Interviewer: What surface does this nanobody cover on its target, the SWIM-type domain-containing protein from Ignisphaera aggregans?

Target: MEYLCREQILQKFTGYDKIEEALNSKRFIVIKCREFKFYVFKGLKRDYIVAPCRFCTCDDFVINYLSRKRENPCYHVVGFKIAEKVNKVVELEVDSKILAKIVEEIVYEGFSSTLRKLLKVHQP

Starting nanobody: QVQLQESGGGLVQAGDSLRLSCAASGRTSSILDMGWFRQAPGKEREFVAGIIWSFGYPHYADFVKGRFTISRDNVKNTVYLQMNSLKPEDTAVYYCAADLLDSTGNPRDYYDYWGQGTQVTVSS

Structure prediction before any mutation:
Amino acid sequence: MEYLCREQILQKFTGYDKIEEALNSKRFIVIKCREFKFYVFKGLKRDYIVAPCRFCTCDDFVINYLSRKRENPCYHVVGFKIAEKVNKVVELEVDSKILAKIVEEIVYEGFSSTLRKLLKVHQP
Amino acid sequence: QVQLQESGGGLVQAGDSLRLSCAASGRTSSILDMGWFRQAPGKEREFVAGIIWSFGYPHYADFVKGRFTISRDNVKNTVYLQMNSLKPEDTAVYYCAADLLDSTGNPRDYYDYWGQGTQVTVSS
Repeated sequence: MEYLCREQILQKFTGYDKIEEALNSKRFIVIKCREFKFYVFKGLKRDYIVAPCRFCTCDDFVINYLSRKRENPCYHVVGFKIAEKVNKVVELEVDSKILAKIVEEIVYEGFSSTLRKLLKVHQP
Repeated sequence: QVQLQESGGGLVQAGDSLRLSCAASGRTSSILDMGWFRQAPGKEREFVAGIIWSFGYPHYADFVKGRFTISRDNVKNTVYLQMNSLKPEDTAVYYCAADLLDSTGNPRDYYDYWGQGTQVTVSS
């Protein structure tokens, strides 16, 4: 996949208000399993699997960017790079069985109730 | 190819305020984040504050907590660090730094470009 975090995106990107809301609402999640990192954007009703700066499973990325050739990707792919820079990524560490369950829930149901349970326990 | 020029350092007394400036030139359109680090003699360089360039989102090291404020001027490509209630332990060389969006593979804790530094000395 092409690396999408490039100069032209900074100059023409219009998703920064959405990124700011997502940073403030802690929607950028990294799930660690041993040395593997799995990136999830926690939406209100749906969760998205993200490869930062490369890919997102959301409809905006798949339909508008990939299929209809819109100039800029969805804000989720850029947002993870920003979230890591400003230390606003929520990190969870799980075993492989829990990771697999989260992935299955996102793929088949569009959102993970297991992820939400973990986030409630993780919060101080 | 980003050049950074700091200014505003000097000798002040405890309790005083000081404002540092850093002007960026060159390929500034690709800047993701600009910020400040500091290094006291015999200590490791430490992050102070940064600002996401595209929409002015600030982020701070924990020790700063309300005493320092980072801001930017888009027209002048300049970042400012307002330092209030200065203490002798704030004595250090302050470095301006910039990180680029299109830098692939860089760890999030590293910055691509650095200024020469400006000395801040706080006497008791």

Designer: A mostly helical patch, where target Leu10, Tyr16, Leu23, Ile82 and Val86 lie among charged residues such as Glu7, Lys81 and Lys85. Numbering is sequential along each chain, not an antibody scheme. All structures and binding changes here are computed, not measured.

Interviewer: Ser30, in the binder's CDR1, rests against target Glu7. What does Ser30Gly do to binding?

Designer: It strengthens predicted binding, giving a new working design. Gly30 only grazes target Glu7 and Leu10. Binder Arg108 gains a hydrogen bond to the target's Lys85 backbone, while binder Leu101 loses its packing against target Lys81. Glycine's flexibility may let these particular loops resettle.

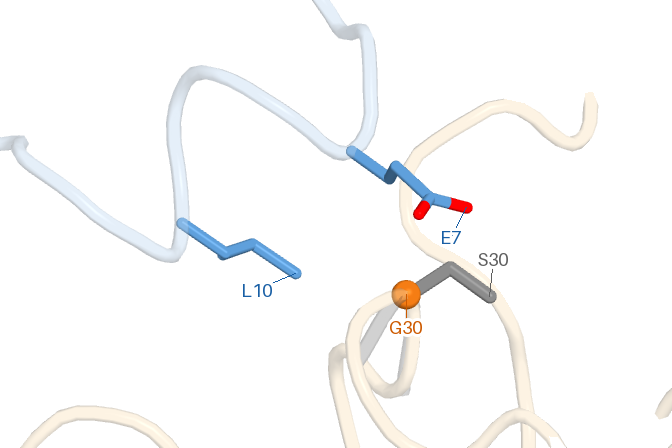
Ser30Gly, with the old side chain in gray, the new residue in orange, and target Glu7 and Leu10 in blue. The close-ups each come from a single predicted structure, whose polar contacts are dashed; some don't hold up in repeat predictions, and the text doesn't count them.

Interviewer: In CDR3, the Ser103 backbone hydrogen-bonds to target Tyr3 and Lys81. Can Ser103Asp be regarded as beneficial?

Designer: No, it is predicted to be severely detrimental, and the binder cannot be placed reliably. A carboxylate may be hard to accommodate while this stretch lies against the target.

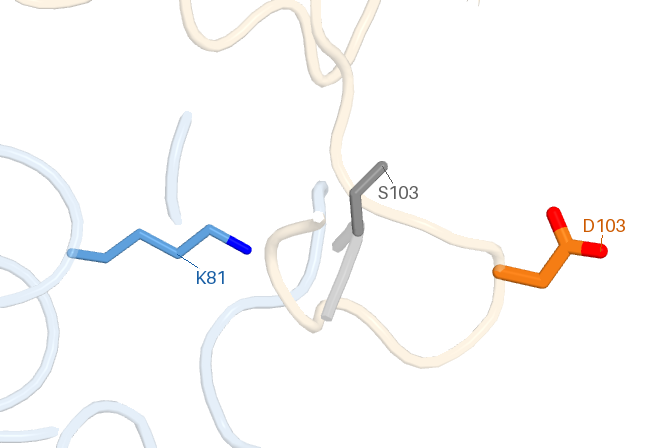
Ser103Asp overlaid on the earlier pose, beside target Lys81.

Interviewer: Its neighbor Thr104 touches target Tyr3. Does Thr104Phe make a weaker binder?

Designer: No, predicted binding is about unchanged, and threonine stays. The ring meets the same tyrosine, apparently without profiting from its extra surface.

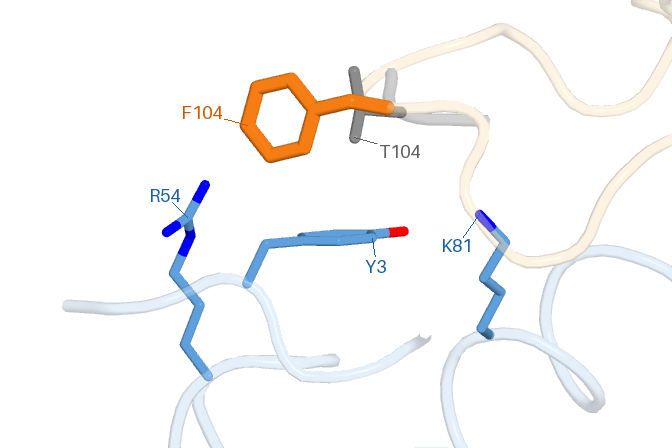
Thr104Phe with target Tyr3, Arg54 and Lys81.

Interviewer: Ile31 in CDR1 just brushes target Leu10. Is Ile31Tyr worth synthesizing for tighter binding?

Designer: No, it is expected to bind worse. Tyrosine finds no lasting partner, binder Ser103 and Thr104 lose contacts with target Tyr3, and binder Arg108 loses its bond to the target's Lys85 backbone. The bulkier ring may disturb CDR3 indirectly.

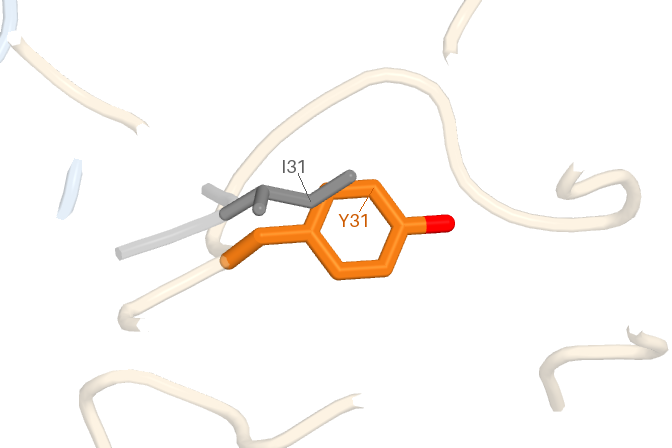
Ile31Tyr, with no target residue close enough to draw.

Interviewer: Phe55 in CDR2 lies against target Tyr16, Glu20 and Ile82, and binder Ser103 has those backbone bonds. Is the binder improved by Phe55Met/Ser103Asp?

Designer: It appears not; predicted binding worsens sharply, leaving no dependable pose. Ser103Asp did that alone, so methionine's effect is unknown.

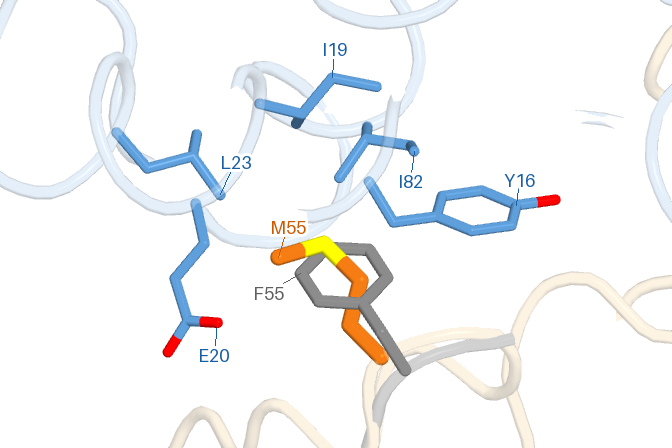
Phe55Met overlaid on the earlier pose, among target Tyr16, Ile19, Glu20, Leu23 and Ile82.

Interviewer: Asp33 in CDR1 meets target Lys85, and Ile52 in CDR2 meets target Ile82, Lys85 and Val86. Is Asp33Gln/Ile52Gln worse than the working design?

Designer: Yes, far worse in the prediction, with its placement uncertain. Removing a negative charge beside lysine could hurt, as could putting a polar amide against hydrophobic residues; this trial cannot separate them.

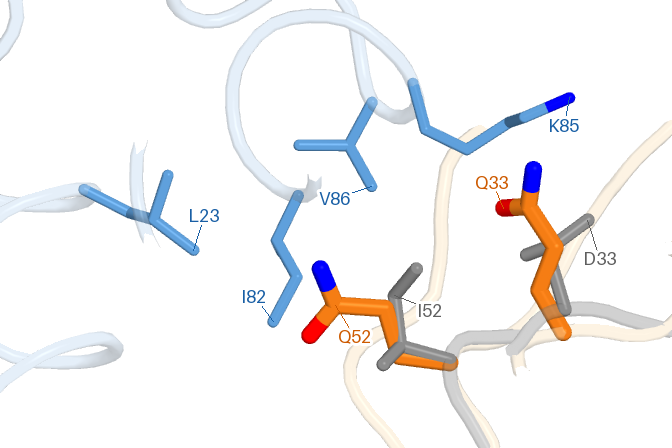
Asp33Gln/Ile52Gln overlaid on the earlier pose, with target Leu23, Ile82, Lys85 and Val86.

Interviewer: Pro107 in CDR3 has no consistent contact. What does Pro107Ser do to binding?

Designer: It strengthens modelled binding and joins the working design. Serine skims target Lys85, and binder Leu101 reaches target Ile9, though binder Arg108 loses its bond to the target's Lys85 backbone. Releasing proline's backbone constraint may let the loop fit better.

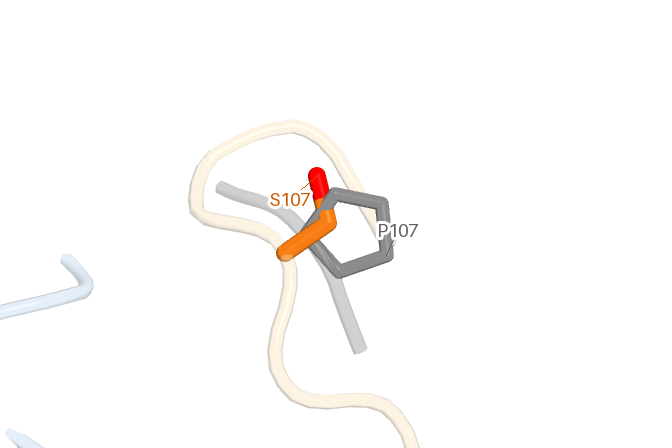
Pro107Ser, with no target residue within drawing range.

Interviewer: Binder Arg108 bonds through its backbone to target Lys85, and both touches and hydrogen-bonds to target Asn87. Is Arg108Gln beneficial?

Designer: No, it is predicted to be detrimental. Glutamine only brushes target residues Glu84 through Asn87. Binder Ser107 gains a backbone bond to target Lys85, but binder His59 and Leu101 lose some packing. Arginine's reach probably helps in this setting.

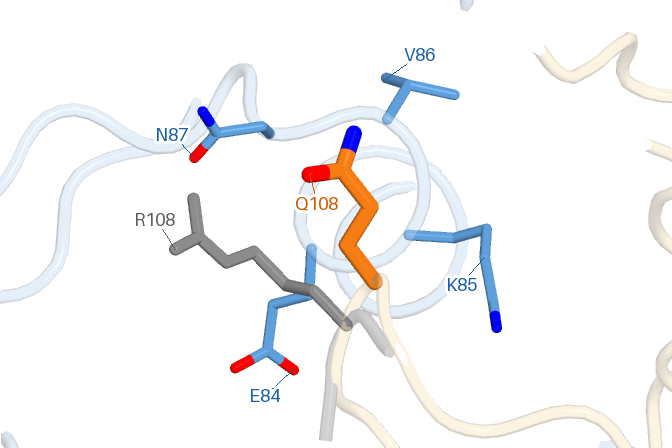
Arg108Gln with target Glu84, Lys85, Val86 and Asn87.

Interviewer: Tyr111 in CDR3 lightly touches target Lys85. Does Tyr111Phe make a weaker binder?

Designer: Yes, weaker by prediction. Phenylalanine settles against that lysine, but binder His59 loses contact with it, and binder Arg108 stops packing against target Asn87. Those losses may outweigh the gains, which include contacts from binder Ser29 and Ser107.

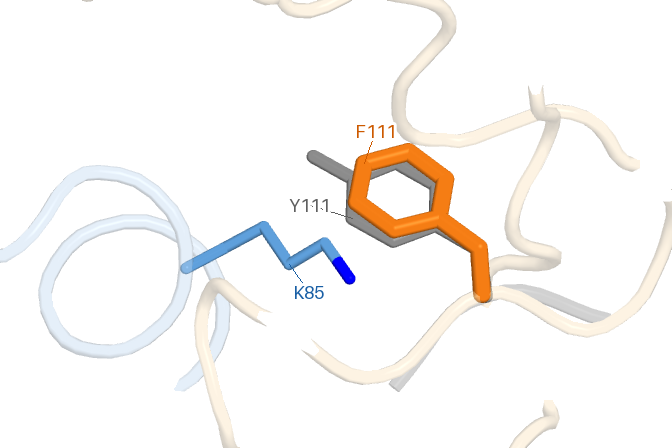
Tyr111Phe beside target Lys85.

Interviewer: Ser54 in CDR2 sits against target Tyr16, and Leu100 in CDR3 grazes target Lys81. Is Ser54Asp/Leu100Asp worth synthesizing?

Designer: No, it is expected to bind far worse, and no reliable arrangement emerges. Partly burying a charge is costly, which might explain it, but either edit could be responsible.

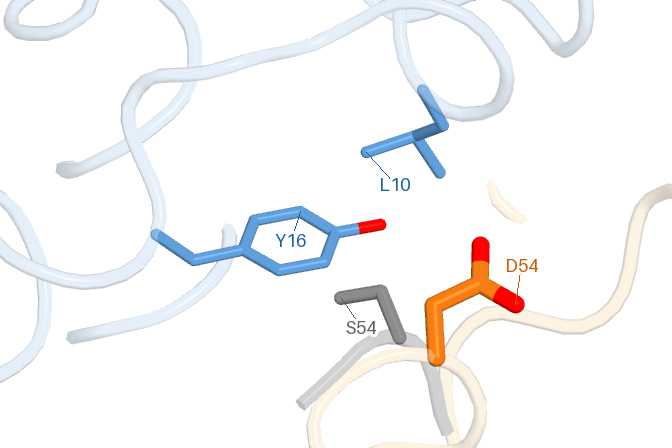
Ser54Asp with target Leu10 and Tyr16.

Interviewer: His59 in CDR2 contacts target Lys85 and Val86, while binder Arg108 holds target Lys85 and Asn87. Is the binder improved by His59Trp/Arg108His?

Designer: It appears not; computed binding falls steeply. Tryptophan keeps the same partners, but His108 merely grazes target Lys85. Binder Phe55 leaves target Ile82, although binder Asp33 gains a salt bridge to target Lys85. Added bulk, shorter reach or both could be at fault.

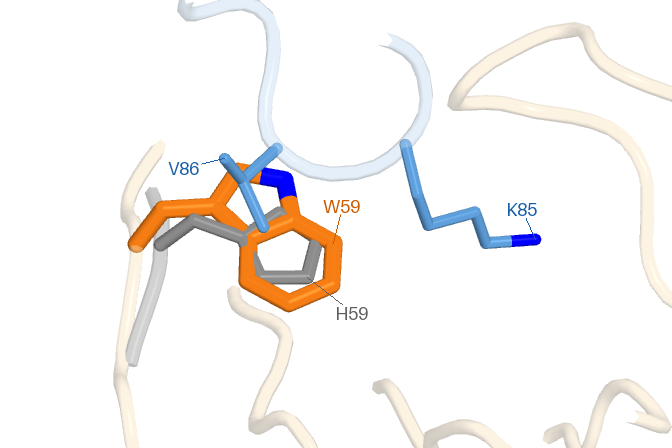
His59Trp with target Lys85 and Val86.

Interviewer: Leu32 in CDR1 rests on target Lys81 and Ile82, and binder Tyr111 still brushes target Lys85. Is Leu32Phe/Tyr111Phe worse than the working design?

Designer: No, it is predicted to be better, and both edits carry forward. Both rings press against target Lys85, and Phe32 keeps leucine's partners. Binder Ser54 gains contact with target Leu10 and a hydrogen bond to target Tyr16, while binder Leu101 trades target Cys5 and Ile9 for Glu7. Since Tyr111Phe alone hurt, Phe32 seems to make the difference, alone or in partnership, perhaps by covering the lysine's hydrocarbon stem.

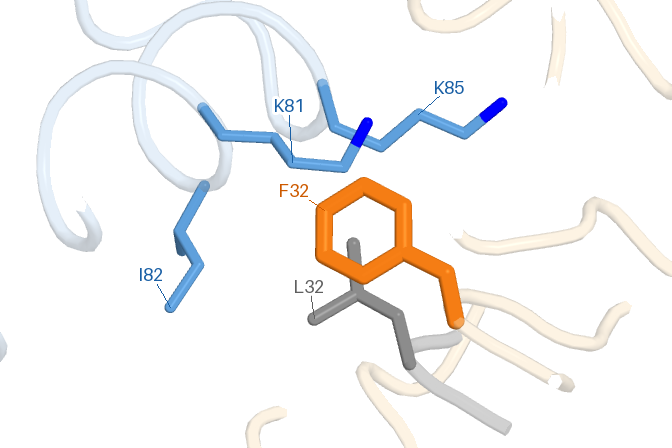
Leu32Phe with target Lys81, Ile82 and Lys85.

Interviewer: Binder Thr104 now lacks a stable contact. What does Thr104Phe do here?

Designer: It weakens predicted binding. The ring finds no partner either, binder Ser54 leaves target Leu10, and the backbone bond between binder Arg108 and target Lys85 disappears. The effect is presumably indirect.

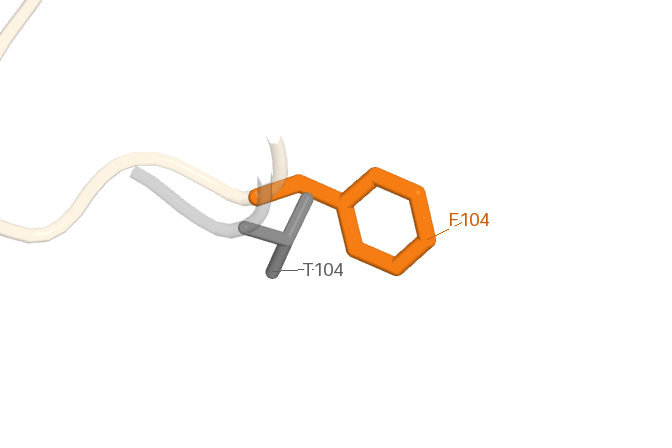
Thr104Phe, with no target residue near enough to show.

Interviewer: In CDR3, Gly105 has no regular partner, and Asn106 hydrogen-bonds to the target's Lys81 backbone. Can Gly105Tyr/Asn106Ser be regarded as beneficial?

Designer: No, it is modelled as detrimental. Ser106 leans on target Glu84 instead, Tyr105 stays unengaged, and binder Arg108 loses its backbone bond to target Lys85. Losing either glycine's flexibility or asparagine's reach could explain it.

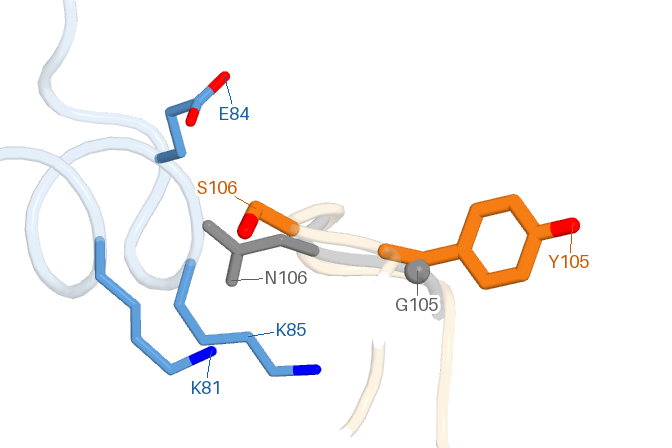
Gly105Tyr/Asn106Ser with target Lys81, Glu84 and Lys85.

Interviewer: Leu101 in CDR3 touches target Glu7 and Leu10, and its backbone bonds to target Lys81. Does Leu101Ala make a weaker binder?

Designer: No, predicted binding holds about steady, and leucine stays. Alanine keeps the backbone bond and the contact with target Glu7. Binder Phe32 picks up target Leu10, possibly compensating for the smaller side chain.

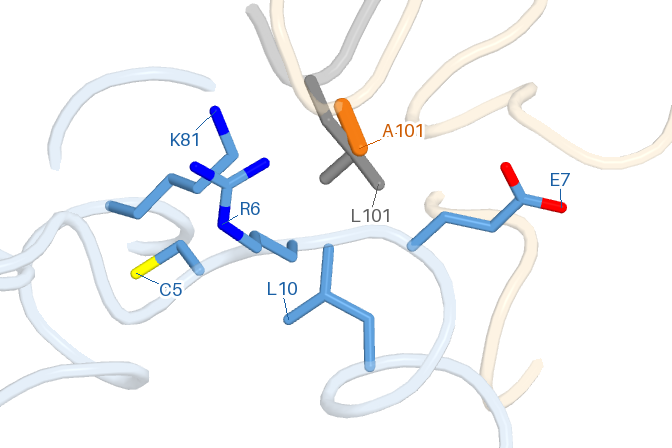
Leu101Ala with target Cys5, Arg6, Glu7, Leu10 and Lys81.

Interviewer: Binder Ser103 now has no settled contact, while binder Arg108 meets target Asn87 and bonds backbone to backbone with target Lys85. Is Ser103Asp/Arg108Gln worth synthesizing?

Designer: Probably not; predicted binding looks unchanged, so neither is kept. Asp103 approaches the like charge of target Glu7, Gln108 skims target Lys85, and hydrogen bonds to target Lys81 are lost. A new salt bridge from binder Arg27 to target Glu7 may compensate. Each edit hurt an earlier design, so their cost seems to depend on context.

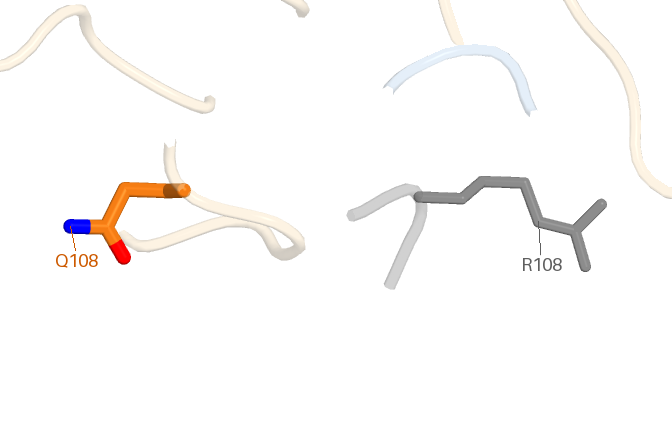
Arg108Gln, with the old binder overlaid on the new pose and no target residue close enough to draw.

Interviewer: Binder Asp33 still lies against target Lys85. Is the binder improved by Asp33Trp?

Designer: It appears not; predicted binding is far worse, with no trustworthy placement. Tryptophan probably crowds the space around that lysine, and it removes a complementary charge.

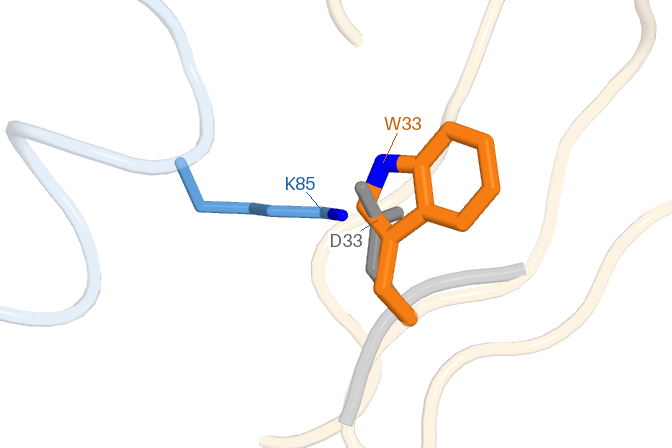
Asp33Trp overlaid on the earlier pose, beside target Lys85.

Interviewer: Binder Gly30 grazes target Glu7. Is the Gly30Ser reversal worse than the working design?

Designer: No, the predictions are comparable, and glycine stays. Serine hydrogen-bonds to target Glu7, while binder Ser54 leaves target Leu10. Glycine's earlier advantage may have faded as the loops changed.

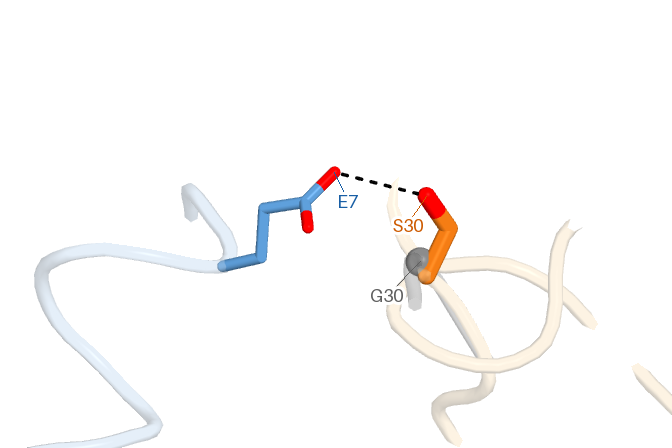
Gly30Ser beside target Glu7.

Interviewer: Which design comes out best overall?

Designer: The one carrying Ser30Gly/Leu32Phe/Pro107Ser/Tyr111Phe. It is predicted to bind far better than the start, with a confidently modelled interface.

Its sequence: QVQLQESGGGLVQAGDSLRLSCAASGRTSGIFDMGWFRQAPGKEREFVAGIIWSFGYPHYADFVKGRFTISRDNVKNTVYLQMNSLKPEDTAVYYCAADLLDSTGNSRDYFDYWGQGTQVTVSS

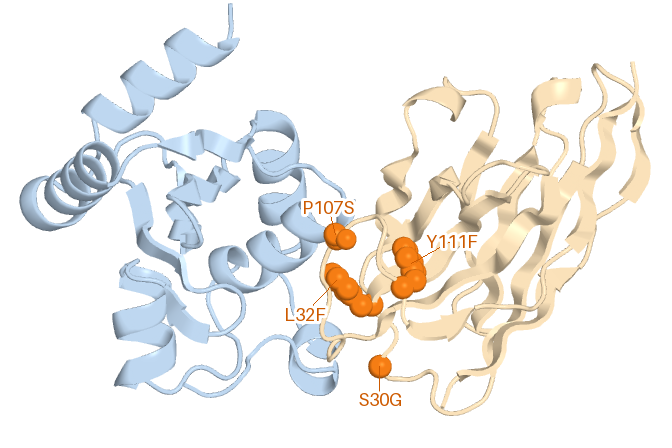
The final complex, with the target pale blue, the binder pale orange and side chains that differ from the start as orange spheres.

Interviewer: What does this target want from a binder?

Designer: The predictions favor surrounding target Lys85. The binder does so with phenylalanines together at 32 and 111, a compact Asp33, a salt bridge from Asp99, and backbone hydrogen bonds from Ser107, Arg108 and Tyr110. Binder Asn106 and the Leu101 backbone hold target Lys81.

In CDR2, they favor keeping hydrophobic Ile52 and aromatic Phe55, Tyr57 and His59 across target Tyr16, Leu23, Ile82 and Val86, with small, neutral Ser54 on the binder bonding to that target tyrosine. That advice rests on contacts and paired edits, since no CDR2 position is changed alone.

Binder position 30 accepts glycine or serine in the final setting, 101 tolerates alanine, and 107 does better with serine than proline. The predictions argue against large rings at binder positions 31, 33 and 104, and for caution in shortening Arg108 or adding aspartates where the loops lie against the target.